The target was the protein ElaA, with this sequence: MIDWQDLHNSELNVSQLYALLQLRCAVFVVEQNCPYQDIDGDDLVGENRHILGWQNGELVAYARILKSDDDLEPVVIGRVIVSKAWRGEKVGQQLMNKTLESCARYWPGKPIYLGAQAHLQNFYHSFGFTPVTEIYEEDGIPHIGMAREVIQA

Its site was a stretch of strands and loops where nonpolar and aromatic side chains lay among acidic ones. The starting design was a 67-residue minibinder: MIEVVRNGRYWFVLFFDGRGRRRRRPPIPLALRLSPDATREEVLDAAAEYLLRKGKYHLYRRFVRLQ

Computed backbone of the complex, before any changes:
Amino acid sequence: MIDWQDLHNSELNVSQLYALLQLRCAVFVVEQNCPYQDIDGDDLVGENRHILGWQNGELVAYARILKSDDDLEPVVIGRVIVSKAWRGEKVGQQLMNKTLESCARYWPGKPIYLGAQAHLQNFYHSFGFTPVTEIYEEDGIPHIGMAREVIQA
Amino acid sequence: MIEVVRNGRYWFVLFFDGRGRRRRRPPIPLALRLSPDATREEVLDAAAEYLLRKGKYHLYRRFVRLQ
């Protein structure tokens, strides 16, 4: 049973922040063997939010939600992670459901964008995302921009 | 490069930062609520006008250069 948190960036304590950054480093930098500046300055500003999934005190799932004050900028989901040991356990589906619930709660009616690794297109499509870019390379990995409308429950 | 795609009630305008030899940065997404019958030129003009009107001059200059 995954314990889910949906936290405004100001609600993060030091342990939660450390855990999510550690998981992001382990997955995006180390596992993917892709050096880049993962800590990009967007984690602790504005109305940005963090979705954390915990199992037995360990962070096993994470996503980041960005929304600026700008009317033309959509809600952006990024840093979507399920830890290696938990992949294939439907945890990714739960993570996306929790993330989309948060988007609908805090930004009802706002469109949502994410930059997906191209091999995950079908996964995001199952949540109503459809392509809005051609395939492009980001740090040597094929990506595709995807978007959907927020559906109010 | 600038992508213009309608998705639902919104026109998405995504522009890739102008380091053309290196495609390493994610695109900057904008989402505009315009007529589904809008032309590409009309969507691009609305995006540029919005950036200028909102004082986002750095983004405006990058957007115009990419066209």

All structures and outcomes below came from computational prediction, and none was verified by experiment. Each round edited the template, meaning the best binder so far, and was judged against it.

Round 1 made V5L/R23K in the binder. Val5, in the first strand, rested on the target's Val132, while the loop residue Arg23 grazed the target's Glu138. The predicted effect was negative. No reliable pose emerged, so neither of these conservative edits could be singled out.

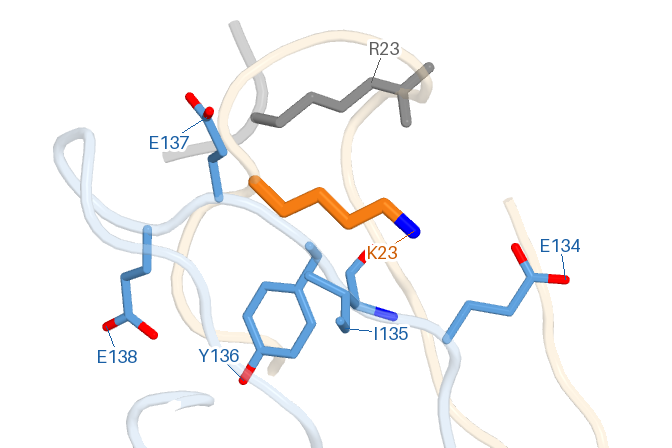
R23K, with the variant laid onto the earlier pose, shows the old side chain in gray, the new one in orange and the target's Glu134 through Glu138 in blue. Here and below, any dashes link polar atoms that lie close in one sampled model; the text counts only contacts that most of the models share.

Round 2 tried F12Y/L14F/P29A. In the second strand, Phe12 lay against the target's Pro74, Pro111, Val132 and Ala147, and Leu14 against its Tyr113, Val132 and Thr133. Pro29, in the third strand, met the target's Pro74 and Tyr113. The calculation disfavored the set and could not place the binder with confidence. A hydroxyl on a nonpolar patch, or less bulk at position 29, may have been costly.

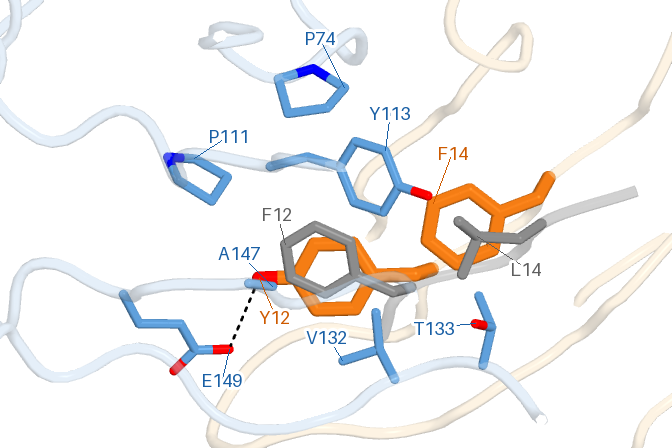
F12Y/L14F is shown with the target's Pro74, Pro111, Tyr113, Val132 and Ala147.

In round 3, N7E/R23H/P29Y replaced Arg23 and Pro29 along with Asn7, which hydrogen-bonded to the target's Thr130 and touched its Val132 and Ala147. The modelled interface deteriorated sharply, leaving no dependable pose. Putting a carboxylate beside nonpolar residues was one possible cause.

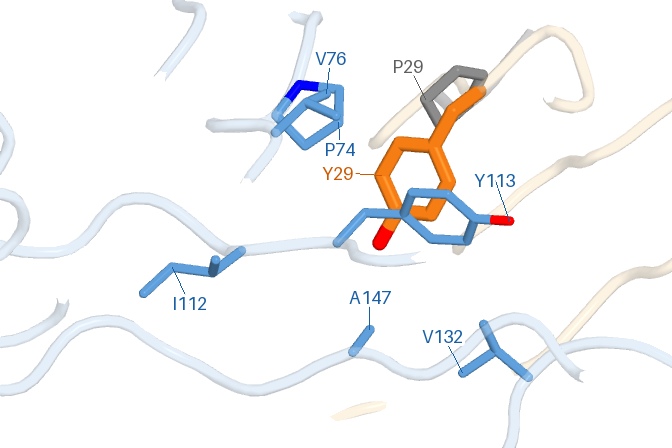
P29Y is shown with the target's Pro74, Val76 and Tyr113.

Round 4 tested P26F alone, at a loop proline that leaned on the target's Glu138. It was predicted to be harmful. Phe26 found no stable partner, and the binder's Pro27 left the target's Tyr136. Proline's rigid ring probably helped hold this loop in place.

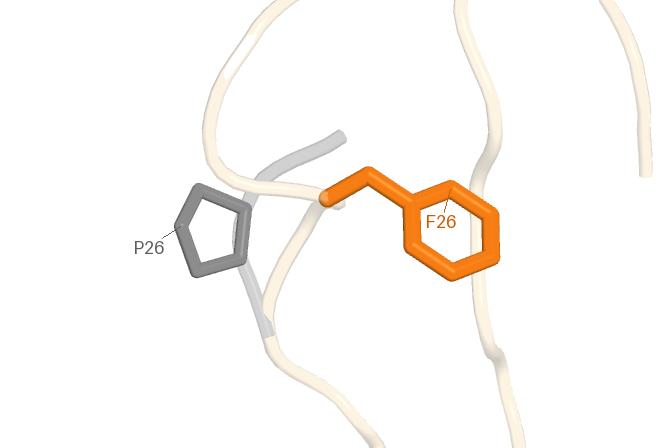
P26F is shown with the old binder laid onto the new pose and no target residue near enough to draw.

Round 5 paired G8N/P29L. The loop residue Gly8 only brushed the target's Glu149, and Pro29 still sat on the target's Pro74 and Tyr113. The pair was predicted to impair binding. With the pose uncertain, no contacts were available to explain why.

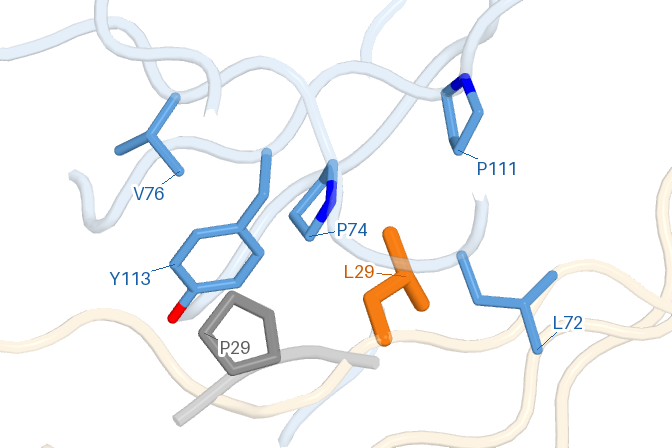
P29L is shown with the target's Leu72, Pro74 and Tyr113.

Round 6 combined V5L/Y10L/L32V. Val5 touched the target's Val132 and Leu32 its Leu72, while Tyr10 covered its Pro111 and hydrogen-bonded to its Gly109 backbone. The predicted effect was strongly negative, and the binder had no convincing placement. Leucine could not supply tyrosine's hydrogen bond, although V5L, shared with round 1, was also a suspect.

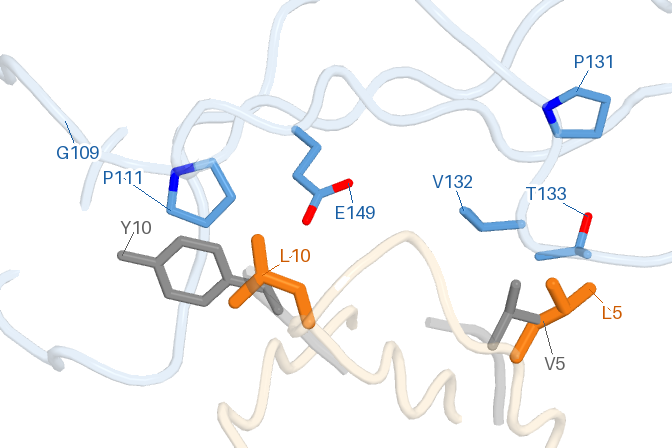
Y10L/V5L is shown with the target's Gly109, Pro111 and Val132.

Round 7 introduced E3K/P26Y/A31Y. Glu3, in the first strand, lay on the target's Thr133, near the like charge of its Glu134. Pro26 met the target's Glu138, and Ala31, in the third strand, made a backbone hydrogen bond with the target's Leu72 and touched its Pro111. The calculation disfavored this variant and gave no trustworthy pose. Losing Pro26 may have contributed, as in round 4.

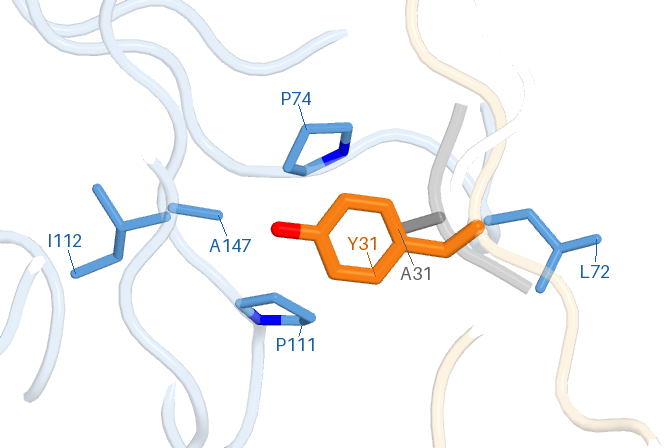
A31Y is shown with the target's Leu72, Pro74 and Pro111.

Round 8 made only E3N, at the glutamate beside the target's Thr133 and Glu134. It was predicted to be harmless, with no real gain, so the template stayed. Asn3 kept the Thr133 contact and removed the charge, suggesting that the repulsion had mattered little.

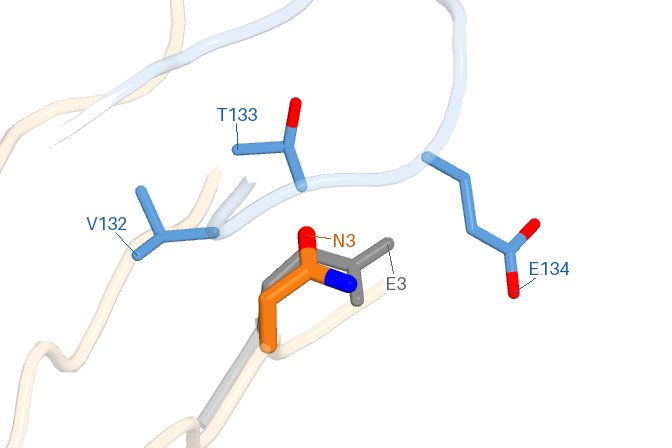
E3N is shown with the target's Val132, Thr133 and Glu134.

Round 9 applied F12I to the ring lying on the target's Pro74, Pro111, Val132 and Ala147. The modelled interface deteriorated. Ile12 held no lasting contact, and the binder's Asn7 slipped off the target's Val132. Isoleucine was apparently too short to span this patch.

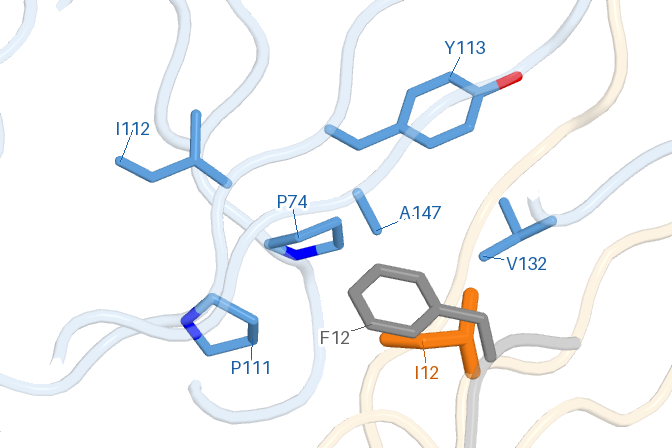
F12I is shown with the target's Pro74, Pro111, Val132 and Ala147.

Round 10 made L30V, where the third strand skimmed the target's Leu72, Glu73 and Pro74. The edit was predicted to be helpful and entered the template. Val30 itself still made only glancing contact. In the binder's helix, Tyr50 gained a hydrogen bond to the target's Glu73, and Arg53 took over from Lys56 in a salt bridge with the target's Asp70. Any benefit seemed indirect.

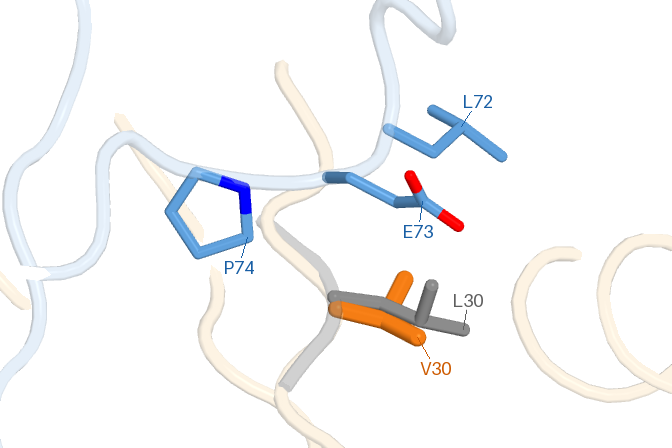
L30V is shown with the target's Leu72, Glu73 and Pro74.

Round 11 tried F16V, in a loop where Phe16 rested on the target's Thr133 and Tyr136. It was predicted to impair binding severely. Val16 made no consistent contact, and the binder's Glu3 and Asn7 lost hydrogen bonds to the target's backbone. A new salt bridge from the binder's Arg23 to the target's Glu134 did not compensate. Valine probably lacked the ring's reach.

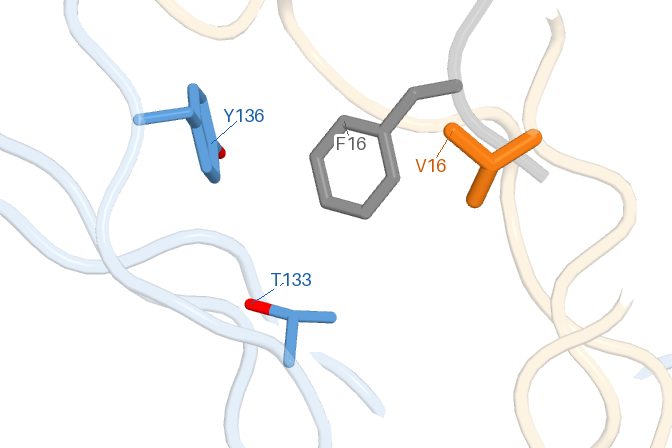
F16V is shown with the target's Thr133 and Tyr136.

Round 12 brought E3D/K54L. Glu3 now hydrogen-bonded to the backbone of the target's Glu134, and the helix residue Lys54 formed salt bridges with the target's Asp70 and Glu73. The calculation strongly disfavored the pair, and the pose became unreliable. Stripping a positive charge from beside those acids was a plausible cause, though not an isolated one.

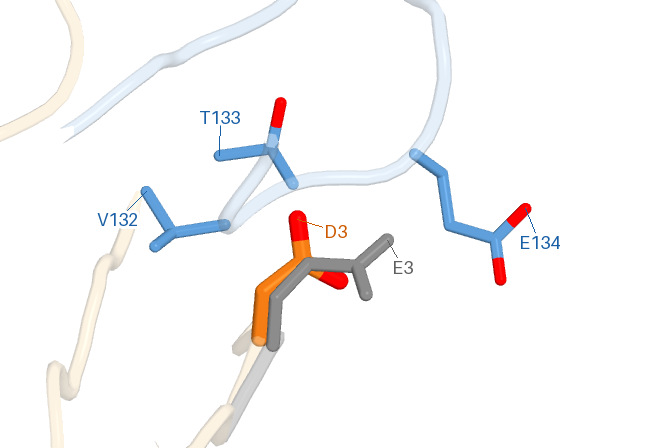
E3D is shown with the target's Val132, Thr133 and Glu134.

Round 13 made F12W/L14F/A31L. Phe12 and Leu14 covered the target's surface from Pro74 to Thr133, and Ala31 met its Leu72 and Pro111. The modelled interface improved, and this became the template. Trp12 traded the target's Val132 for its Tyr113, Phe14 kept leucine's partners, and Leu31 reached the target's Pro74 while retaining the backbone bond. Fuller coverage of the two prolines likely helped, but no single edit could claim the credit.

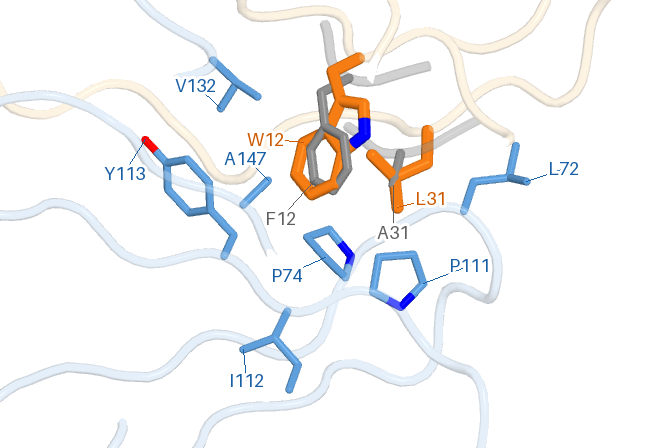
F12W/A31L is shown with the target's Leu72, Pro74, Pro111, Tyr113 and Ala147.

Round 14 tested E3Y/V30I/L31M. Glu3 had no regular partner by then, Val30 grazed the target's Leu72, and Leu31 lay on its Pro74 and Pro111. The set was predicted to be very harmful. Tyr3 and Met31 added contacts, but the binder's Phe14, Phe16 and Pro26 lost the target's Val132, Thr133 and Tyr136, respectively. The local gains may have disturbed packing elsewhere.

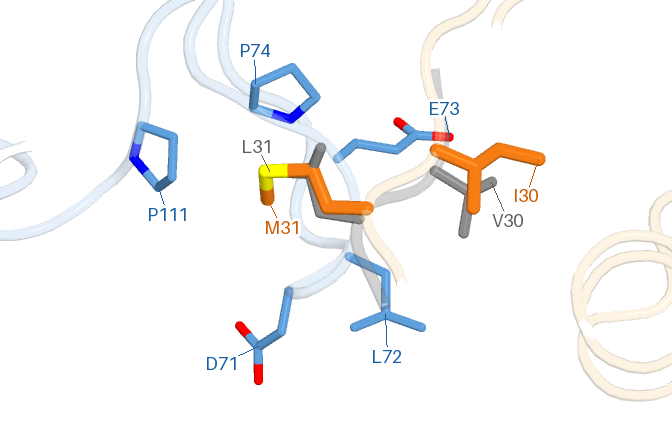
L31M/V30I is shown with the target's Leu72, Glu73, Pro74 and Pro111.

Round 15 combined V4Q/N7F/P29I. Val4 had no settled contact, Asn7 hydrogen-bonded to the target's Thr130, and Pro29 sat on its Pro74 and Tyr113. The predicted effect was neutral, and the template was kept. The pose shifted, with Phe7 spreading from the target's Thr130 to its Glu149 and Ile29 keeping proline's partners. The extra packing perhaps only offset the lost hydrogen bond and other losses.

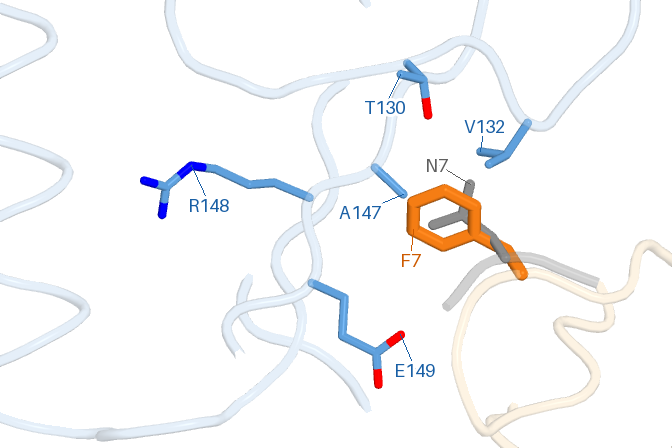
N7F is shown with the target's Thr130, Val132, Ala147, Arg148 and Glu149.

Round 16 made P29I/V30L, changing the proline on the target's Pro74 and Tyr113 and the valine skimming its Leu72. The calculation favored the pair, which was carried forward, undoing round 10. Both positions kept their partners, but the pose moved. The binder's Arg23 formed a salt bridge with the target's Asp139, and its Arg24 reached the target's Gln32 and Tyr36, while Phe16 lost its packing. The gain may have come from reseating the arginine-rich loop.

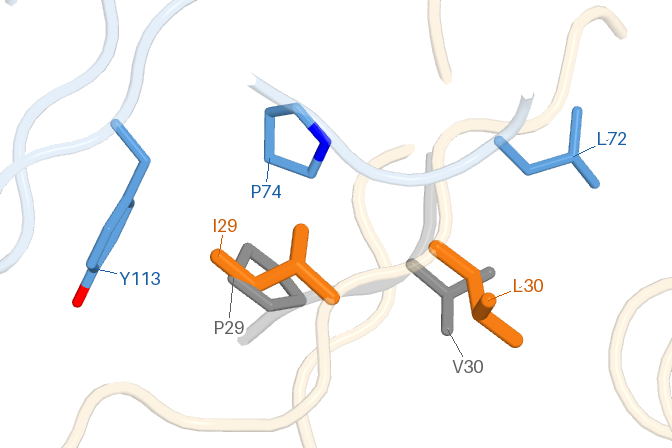
P29I/V30L is shown with the target's Leu72, Pro74 and Tyr113.

Round 17 introduced F14I/I28Y/Y50L. Phe14 touched the target's Tyr113, Val132 and Thr133, Ile28 in the third strand had no firm contact, and Tyr50 hydrogen-bonded to the target's Asp70 and lay on its Leu72. The set was predicted to improve binding and became the template. Tyr28 packed against the target's Glu73 and hydrogen-bonded to it. Ile14 kept the target's Val132 and Thr133, and Leu50 its Leu72. Tyrosine's new bond, and Glu3 regaining the target's Glu134 backbone, may have outweighed the losses.

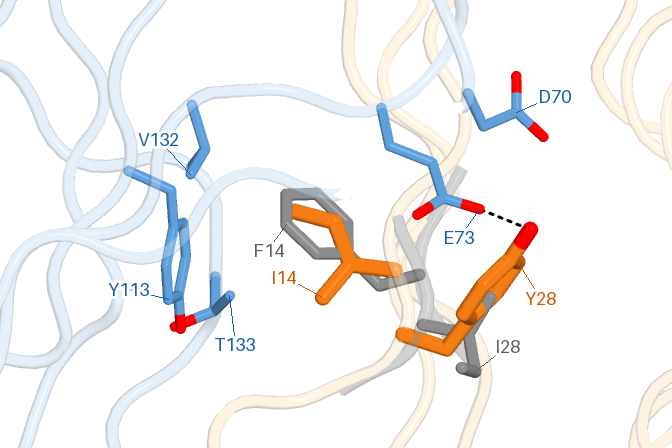
F14I/I28Y is shown with the target's Glu73, Tyr113, Val132 and Thr133.

Round 18 tried I14F/R19K/L31A. Ile14 rested on the target's Val132 and Thr133, the loop residue Arg19 had no stable partner, and Leu31 covered the target's Leu72, Pro74 and Pro111. The modelled interface deteriorated greatly. Phe14 regained the target's Tyr113, but Ala31 kept only its backbone bond, and Glu3 lost its contacts. Since Phe14 had served in earlier templates, the lost leucine packing was the likelier cause.

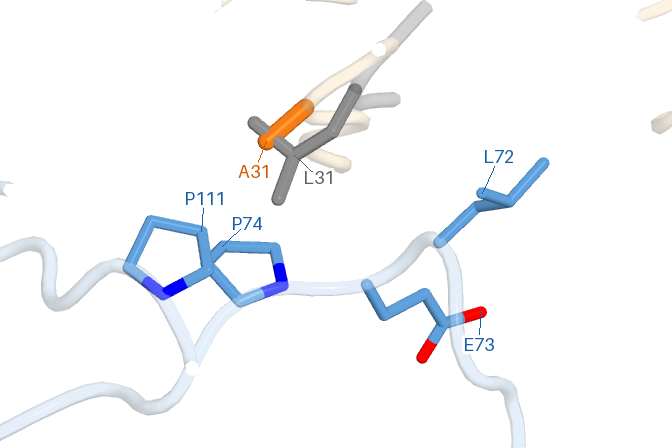
L31A is shown with the target's Leu72, Glu73, Pro74 and Pro111.

The best design was the template from round 17: MIEVVRNGRYWWVIFFDGRGRRRRRPPYILLLRLSPDATREEVLDAAAELLLRKGKYHLYRRFVRLQ

It carried F12W/L14I/I28Y/P29I/A31L/Y50L and was predicted to be far better than the start, with a confidently modelled interface.

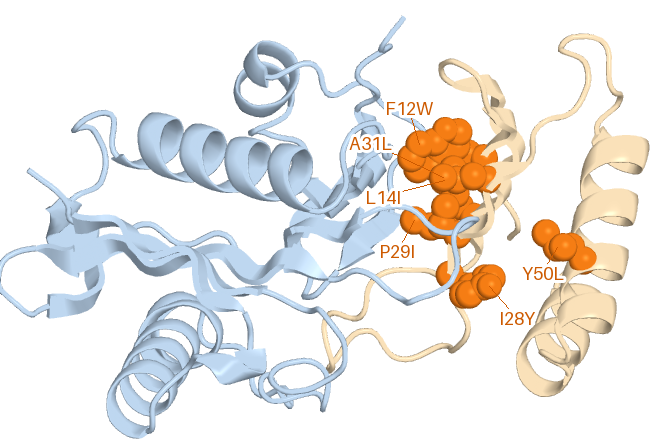
The final complex shows the target in pale blue, the binder in pale orange and the side chains that differ from the start as orange spheres.

Overall, the predictions favored nonpolar coverage of the target's Pro74, Pro111 and Tyr113, with a large aromatic at binder position 12, isoleucine at 29 and leucine at 31, whose backbone bonded to the target's Leu72. Hydrophobic residues at binder positions 5 and 14 suited the target's Val132, and a ring at 16 suited its Tyr136. Around this core, the favored design offered polar partners: Asn7 for the target's Thr130, Tyr28 for its Glu73, and Arg9, Arg24 and Lys54 for its Glu149, Asp139 and Asp70. Many of these preferences rested on grouped edits. The clearest things to avoid were small branched side chains at binder positions 12 and 16 and phenylalanine in place of Pro26, while shrinking Leu31 or removing the charge of Lys54 also looked unfavorable in the predictions.